Designing a nanobody against LYR motif-containing protein 9

How can a nanobody grip a helical surface where charged side chains sit among hydrophobic ones? Covering a greasy patch is favorable, but burying a neighboring charge without a partner is costly. That is the problem posed by this site on LYR motif-containing protein 9 from Percomorphaceae.

Target sequence: MPPLPGAELIQTSVQLYRYLLRCCRQLPSAAMQQHYRHAIRQSYNSHSDEKDPERILLMINRAVADADWILEKFFCPGDLKKCL

Starting nanobody: QVQLQESGGGLVQAGGSLRLSCTASGRTDSIAAMGWFRQAPGKDREFVAAISEFLGITDNAGSVKGRFTISRDNAKNTVYLQMNSLKPEDTAVYYCAAALGRGRRRVEDYNYWGQGTQVTVSS

The predicted pose of the binder on its target:
Amino acid sequence: MPPLPGAELIQTSVQLYRYLLRCCRQLPSAAMQQHYRHAIRQSYNSHSDEKDPERILLMINRAVADADWILEKFFCPGDLKKCL
Amino acid sequence: QVQLQESGGGLVQAGGSLRLSCTASGRTDSIAAMGWFRQAPGKDREFVAAISEFLGITDNAGSVKGRFTISRDNAKNTVYLQMNSLKPEDTAVYYCAAALGRGRRRVEDYNYWGQGTQVTVSS
């Protein structure tokens, strides 16, 4: 499954947070969704005061990569049940 | 642009433990994940474990699951591989690697590599 649409439009930490929460809702169980929602909030809080546009974009790229990895890991073949 | 330095390798008896460290320098804010690979003599380099930079998501190869733990310092420039219950088949050169992109398990997913540190597990 490709990443959710809109990742290329993310320019701010708030937009990133909202995007990650949308990805989180795709996860297969409520327990997993709650786990990653908490991790997303913790990471957002630790980065929310960053002002440098370049560093914000790098953070966005890293976070989108995490979202892709989680979705691929839980929905792709290998050690999981199906591929996205 | 990114330099990686491993440490912590050595000789240990089977059943023992070692902790590997890897410190990154340079453009470290471009790193999306860090990982450990190993290469035994005459074999291909194989995935051991990875940890993502943003959420701290970990992934372990099945052969080390339950025995090896990857972790990261909150200062973000150092990752660790805690290796417990070591076996002779864990003997290899262990390489730290950094990925800028999205893959995590394949050698070609990683852009920067350390020089390697030898781990030898004697029976």
């Amino acid at each position: 499954m490709p990443p959710l649409p809109g990742a290329e439009l993310i320019q701010t930490s708030v937009q990133l947070y909202r995007y990650l929460l949308r990805c989180c809702r795709q996860l297969p169980s409520a327990a997993m969704q709650q786990h990653y929602r908490h991790a997303i909030r913790q990471s957002y809080n630790s980065h929310s005061d960053e002002k440098d546009p370049e560093r914000i974009l790098l953070m966005i790229n890293r976070a989108v990569a995490d979202a892709d990895w989680i979705l691929e890991k839980f929905f792709c073949p290998g050690d999981l049940k199906k591929c996205l | 642009q990114v330099q990686l330095q491993e440490s912590g390798g050595g000789l240990v008896q089977a059943g023992g433990s070692l902790r590997l460290s890897c410190t990154a320098s340079g453009r470290t804010d471009s790193i999306a994940a860090m990982g450990w690979f190993r290469q035994a003599p005459g074999k291909d380099r194989e995935f051991v474990a990875a940890i993502s930079e943003f959420l701290g998501i970990t992934d372990n190869a099945g052969s080390v699951k339950g025995r090896f733990t990857i972790s990261r310092d909150n200062a973000k420039n150092t990752v660790y591989l805690q290796m417990n219950s070591l076996k002779p088949e864990d003997t290899a050169v262990y390489y730290c690697a950094a990925a800028l992109g999205r893959g995590r398990r394949r050698v070609e997913d990683y852009n920067y590599w350390g020089q390697g540190t030898q781990v030898t597990v004697s029976s």

All structures and outcomes here are computed, and none is measured experimentally. Each design is compared with the reference, the best design so far, which at first is the starting nanobody.

What does Phe54Glu do in CDR2, where the ring lies against target Leu20, Ser43, Met59, Arg62 and Ala63? It is predicted to be neutral and is not kept. Glutamate loses target Leu20 and Met59 but hydrogen-bonds to Ser43 and His47 and forms a salt bridge with Arg62, so polar bonds seem to repay the lost packing.

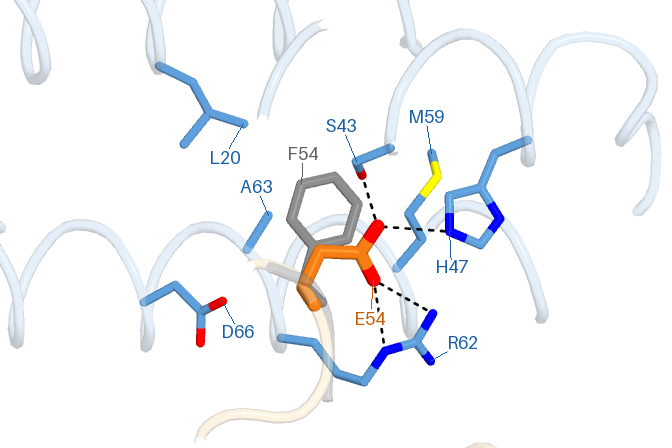
Phe54Glu, with the old side chain gray, the new one orange, and target residues including Ser43, His47 and Arg62 blue. Each close-up shows one of several predicted models, with close polar atoms joined by dashes; the text counts only contacts that most of the models share.

What about Ile31Trp with Arg104Leu, given that the isoleucine grazes target Arg62, while the arginine pairs with target Asp66 and rests on Trp69? Predicted affinity falls. No reliable binding pose emerges, so the missing salt bridge is only a possible cause.

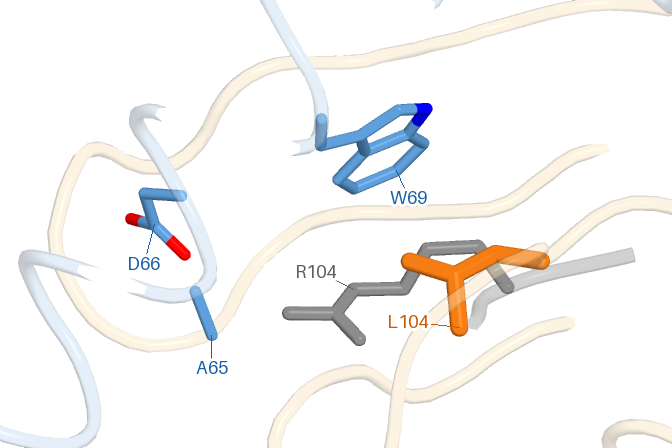
Arg104Leu beside target Ala65, Asp66 and Trp69.

Binder Ser52 hydrogen-bonds to target Asp66 and, like binder Asp59, touches target Trp69. How do the hydrophobic substitutions Ser52Ile and Asp59Val fare? They are expected to reduce affinity. The complex is too uncertain to interpret, though branched side chains may fit poorly here.

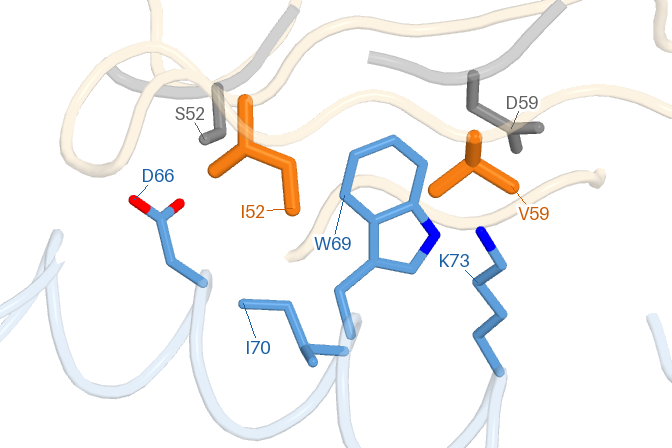
Ser52Ile and Asp59Val near target Asp66 and Trp69.

What if Ala32Trp, Glu53Trp, Leu55His and Asp59Phe add aromatic rings together? On the target, the alanine skims Arg62, Ala65 and Asp66, the glutamate meets Arg62, the leucine covers Ala39, Ile40 and Asp66, and the aspartate touches Trp69. The set is predicted to be deleterious. Crowding is plausible, but there is no dependable pose to show it.

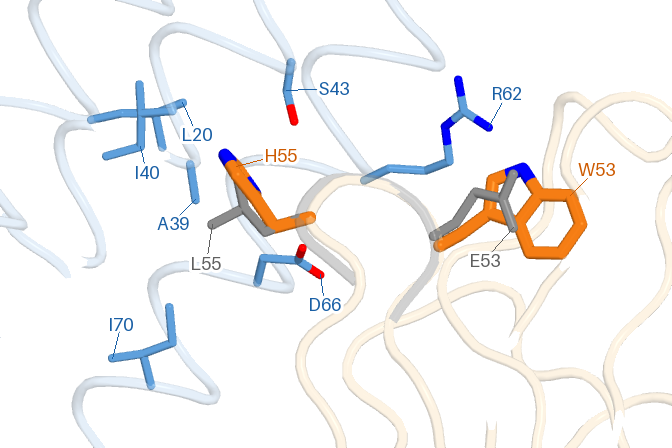
Leu55His and Glu53Trp overlaid on the reference pose, near target Ile40, Arg62 and Asp66.

Binder Arg27 and Arg102 pair with target Glu54 and Asp68 respectively, while binder Ile57 and Asp59 touch target Trp69. What follows from Arg27Asn, Ile57Pro, Asp59Lys and Arg102Gly? Predicted affinity drops, and the nanobody cannot be placed confidently. Lost salt bridges or a proline distorting CDR2 could be responsible.

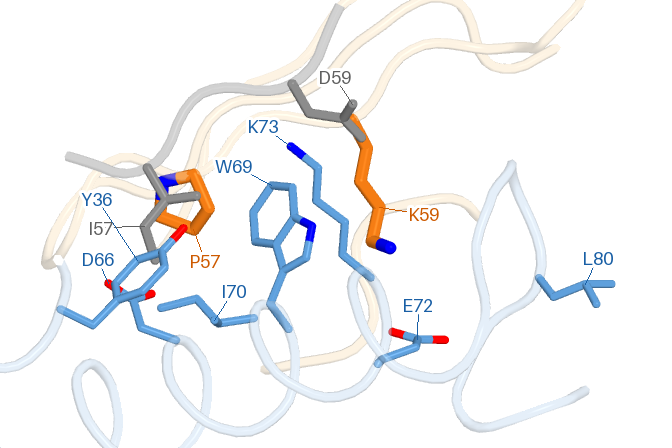
Ile57Pro and Asp59Lys near target Tyr36, Trp69 and Lys73.

Does it matter if Ile57Val trims a side chain that contacts target Tyr36, Asp66, Trp69 and Ile70? Predicted affinity hardly moves, and the reference stands. Valine still reaches target Trp69 and Ile70, suggesting that the extra methylene adds little.

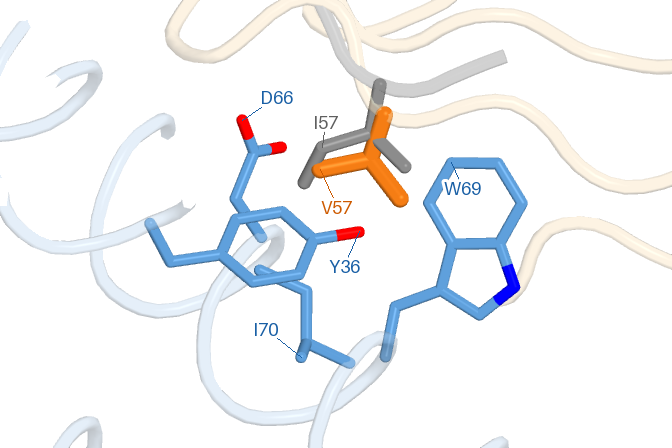
Ile57Val among target Tyr36, Asp66, Trp69 and Ile70.

How do Glu53Trp, Phe54Leu, Arg102Thr and Arg104Tyr combine, when the first two positions touch target Arg62 and the arginines pair with target Asp68 and Asp66? They are expected to reduce affinity. Both salt bridges are forfeited, but without a trustworthy pose the cause stays open.

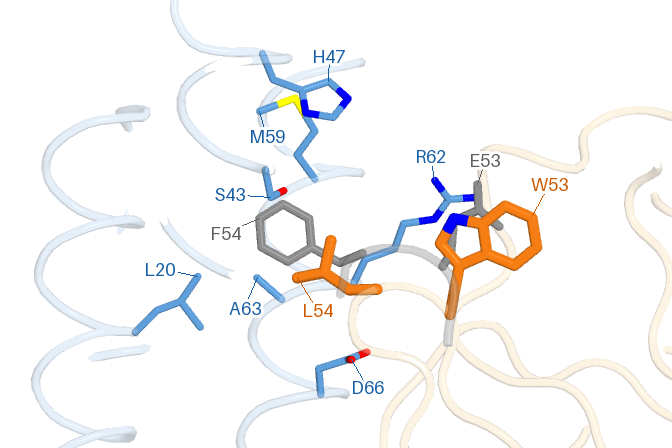
Phe54Leu and Glu53Trp near target Ser43, Arg62 and Ala63.

What does Ser52Ile do alone, replacing the hydroxyl that bonds to target Asp66 beside Trp69? It is predicted to be deleterious, with no settled pose. This substitution therefore suffices for a loss, perhaps through its bulk, the missing hydrogen bond, or both.

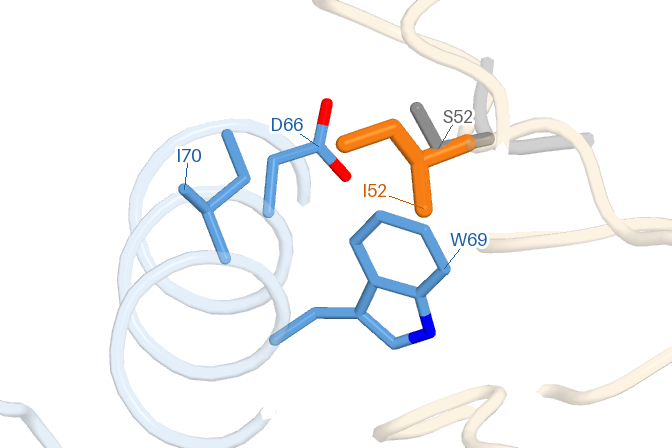
Ser52Ile beside target Asp66, Trp69 and Ile70.

In CDR3, binder Arg105 forms a salt bridge with target Asp79, so what comes of Arg105Asn? Predicted affinity is about the same, and arginine stays. Asparagine only brushes target Leu84, and binder Ile57 loses target Tyr36, so neither lost contact appears essential.

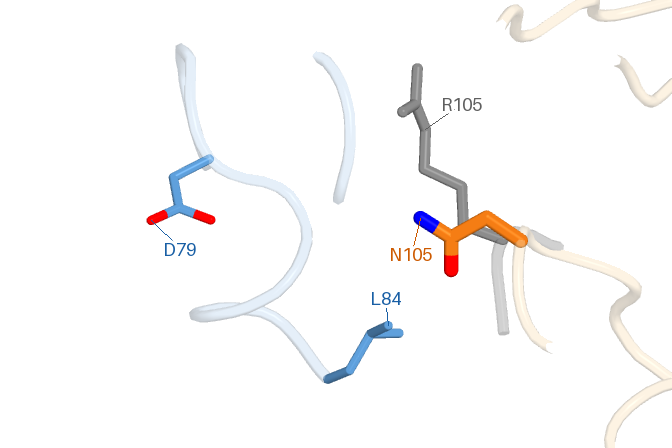
Arg105Asn with target Asp79 and Leu84.

What happens when Phe54Glu and Ile57Val return with Asp59Glu, at target Trp69, and Arg102Trp, which replaces a contact with target Ala65 and a salt bridge to Asp68? Predicted affinity rises, and all four enter the reference. Binder Glu54 and Val57 repeat their earlier contacts, and Glu59 hydrogen-bonds to target Trp69. The new tryptophan spreads across target Met1, Pro2, Val64, Ala65 and Asp68, while binder Asp29 and Arg105 gain salt bridges to target Arg55 and Glu72. Since the first two substitutions are neutral alone, the longer acid or the broad indole ring probably helps, though neither is isolated.

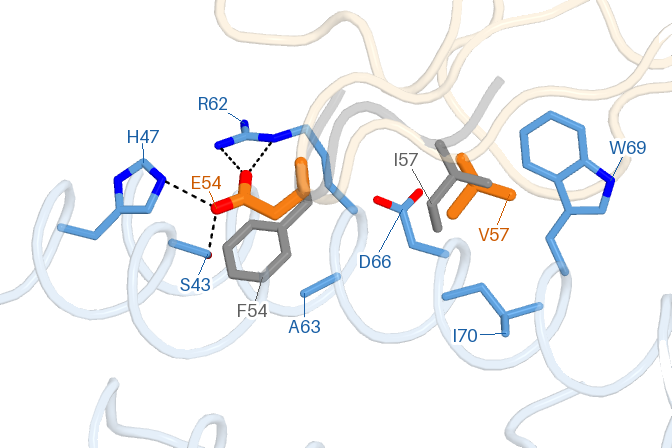
Phe54Glu and Ile57Val with target Ser43, His47, Arg62 and Trp69.

Binder Gly56 lies at the edge of target Asp66, and Val57 leans on target Trp69 and Ile70. How do Gly56Lys and Val57Leu fare? Predicted affinity falls sharply, leaving no reliable pose. The CDR2 turn may need glycine's flexibility, or leucine may fit less well than the beta-branched valine and isoleucine.

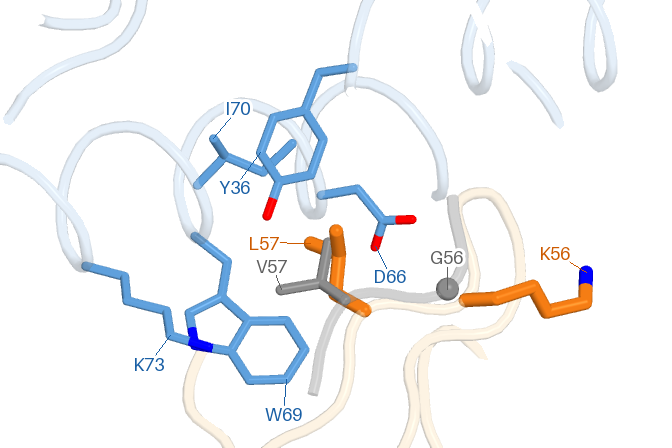
Val57Leu and Gly56Lys near target Asp66, Trp69 and Ile70.

What of Arg27Asn, Ala50Phe, Gly101Ala and Arg104Glu? Binder Arg27 now just grazes target Glu54, Gly101 has no steady partner, and Ala50 and Arg104 touch target Trp69, the latter also pairing with target Asp66. The combination is predicted to be strongly deleterious. The pose is uncertain, but an acid facing target Asp66 could be repelled, and phenylalanine could crowd Trp69.

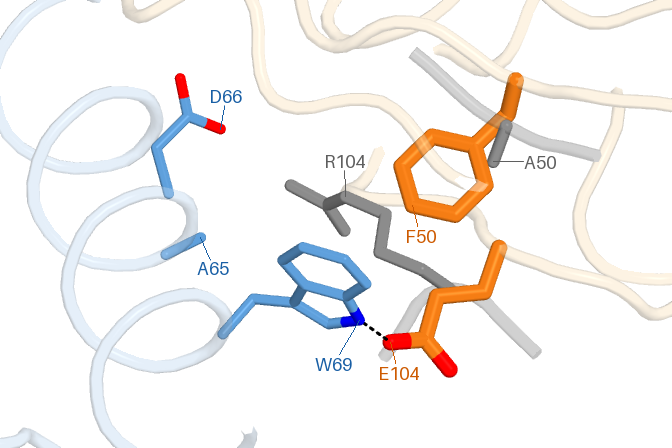
Arg104Glu and Ala50Phe near target Asp66 and Trp69.

What results when Ser52Gly removes the hydrogen bond to target Asp66 and Glu53Met replaces the acid against target Arg62? The pair is expected to enhance affinity and is carried forward. Both new residues touch the target only lightly, but binder Leu55 gains target Ile70 and binder Val57 gains target Asp66. Glycine may let the loop settle closer, although methionine's share cannot be separated.

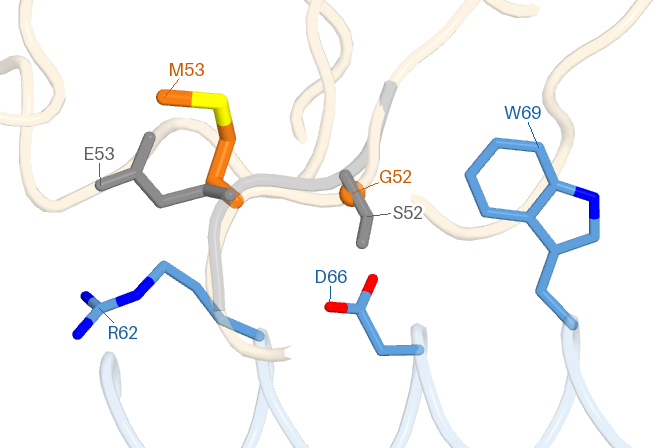
Ser52Gly and Glu53Met with target Arg62, Asp66 and Trp69.

Binder Glu54 bonds to target Ser43, His47 and Arg62, Arg105 pairs with target Glu72, and Arg104 and, faintly, Ile51 touch target Trp69. Where do Ile51Arg, Glu54Tyr, Arg104Ser and Arg105Asn lead? Predicted affinity drops steeply. Tyrosine packs into the site without glutamate's side-chain bonds, positions 51 and 104 merely skim target Trp69, and asparagine finds no stable partner. These losses together seem to outweigh new backbone bonds to target Arg62.

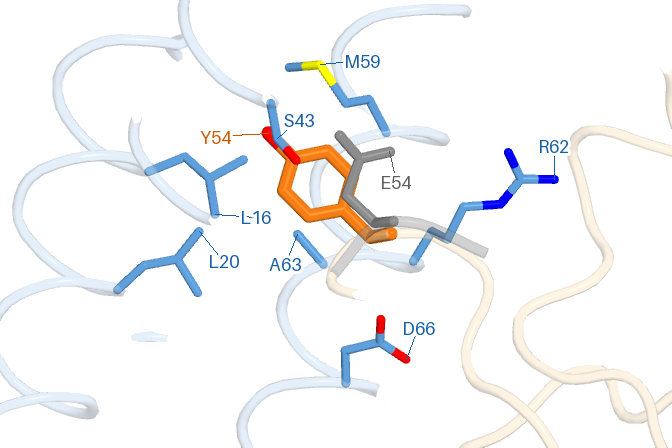
Glu54Tyr among target Ser43, Met59, Arg62 and Ala63.

What does Ala32Asn do in CDR1, where alanine scarcely reaches target Asn61, Arg62 and Asp66? It is predicted to be beneficial and joins the reference. Asparagine sits against target Arg62 and Ala65, probably filling spare room with a group suited to polar surroundings. This apparently outweighs losing binder Leu55's contact with target Ala39 and binder Trp102's hydrogen bond to target Asn61.

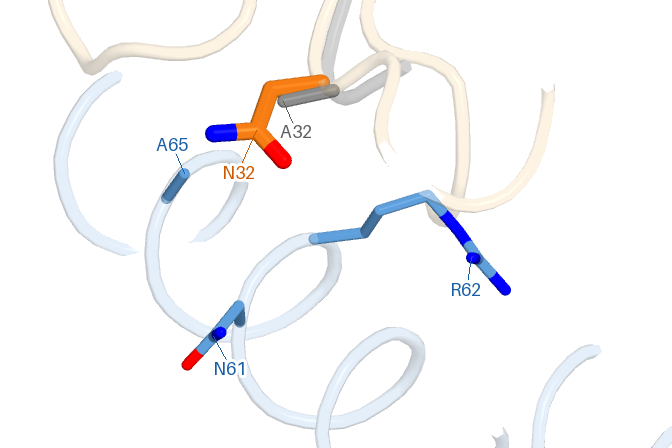
Ala32Asn beside target Asn61, Arg62 and Ala65.

What if Ser30Trp adds a ring at the fringe of target Leu58 while Trp102Ser removes the one covering target Met1, Pro2, Val64, Ala65 and Asp68? The exchange is expected to reduce affinity. The new ring does meet target Leu58, but serine makes no lasting contact, and binder Arg105 loses its salt bridge. The patch beneath position 102 seems the more valuable one to cover.

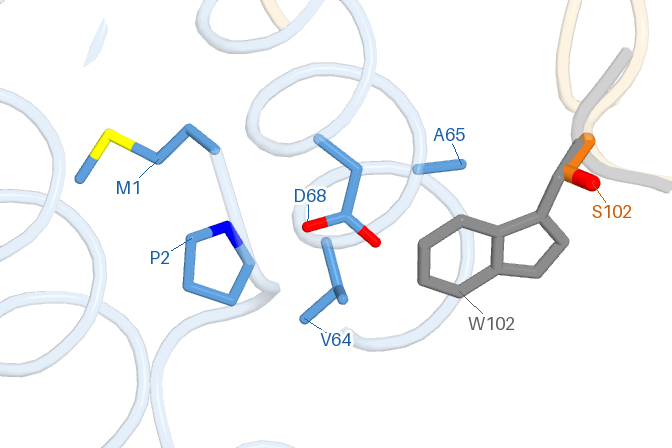
Trp102Ser with target Met1, Pro2, Val64, Ala65 and Asp68.

How does the reference respond when Gly52Ser, Glu54Phe and Glu59Asp restore starting residues facing target Asp66, Arg62 and Trp69, and Trp102Gly strips the ring from target Val64 and its neighbors? Predicted affinity falls a long way. Serine and phenylalanine recover their old contacts, but aspartate lacks the hydrogen bond to target Trp69 and glycine holds nothing. Binder Leu55 and Val57 also lose their added packing, consistent with a less snug CDR2.

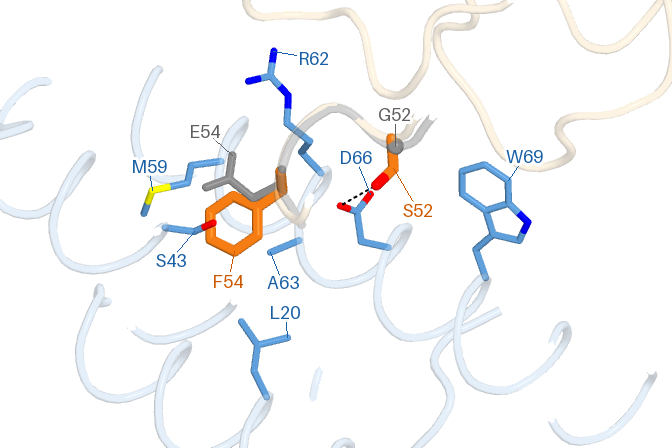
Glu54Phe and Gly52Ser near target Ser43, Arg62, Asp66 and Trp69.

What comes of Asn32Lys, Gly52Ser, Glu54Leu and Trp102Arg, which replace two partners of target Arg62, the glycine near target Asp66 and the ring over target Val64? They are expected to reduce affinity greatly. Lysine still packs and serine regains its hydrogen bond, but leucine makes none of glutamate's polar bonds, and arginine reaches only target Ala65 and the Met1 backbone. Losses at positions 54 and 102 plausibly add up.

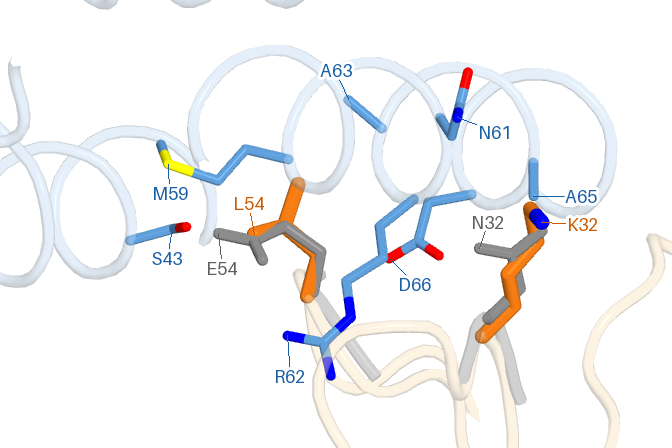
Glu54Leu and Asn32Lys near target Asn61, Arg62 and Ala63.

What does Gly52Leu do, given that glycine makes only glancing contact with target Asp66 and Trp69? It is predicted to be severely deleterious, and no credible pose remains. Together with the isoleucine result, this suggests too little room for a bulky side chain.

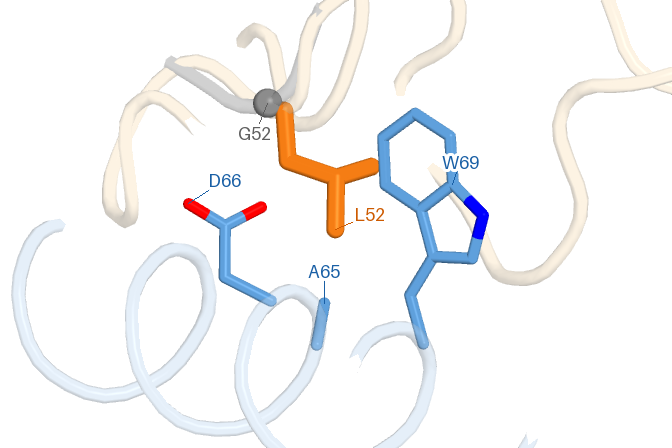
Gly52Leu overlaid on the reference pose, beside target Ala65, Asp66 and Trp69.

The best design overall carries Ala32Asn, Ser52Gly, Glu53Met, Phe54Glu, Ile57Val, Asp59Glu and Arg102Trp. Its interface is modelled confidently, and its predicted affinity is far above that of the start.

Final nanobody: QVQLQESGGGLVQAGGSLRLSCTASGRTDSINAMGWFRQAPGKDREFVAAIGMELGVTENAGSVKGRFTISRDNAKNTVYLQMNSLKPEDTAVYYCAAALGWGRRRVEDYNYWGQGTQVTVSS

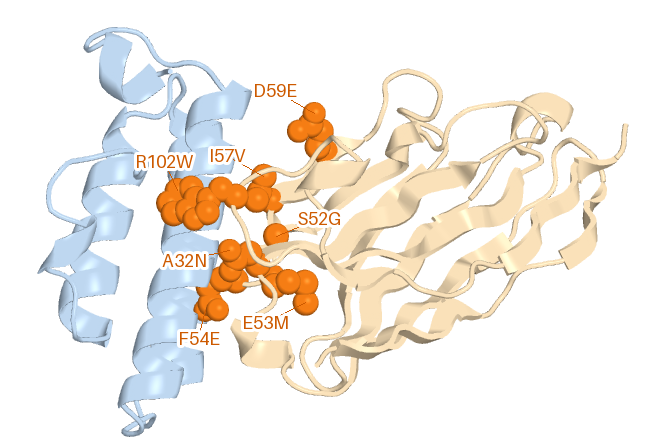
The final complex, with the target pale blue, the binder pale orange and the substituted side chains as orange spheres.

What, then, does this target want? The predictions favor a close-fitting CDR2, with glycine at 52, introduced alongside methionine at 53, and aliphatic residues at 55 and 57 against target Ile70. Glutamate at 54 suits target Ser43, His47 and Arg62, though alone it only matches phenylalanine, and glutamate at 59 reaches target Trp69. In the other loops, they favor asparagine at 32 and tryptophan at 102, covering target Val64, Ala65 and the N-terminus.

The clearest thing to avoid is bulk at binder position 52. Less certainly, because the substitutions come in groups, the predictions also discourage shrinking binder Trp102, replacing Gly56 or Arg104, and adding several aromatic rings at once.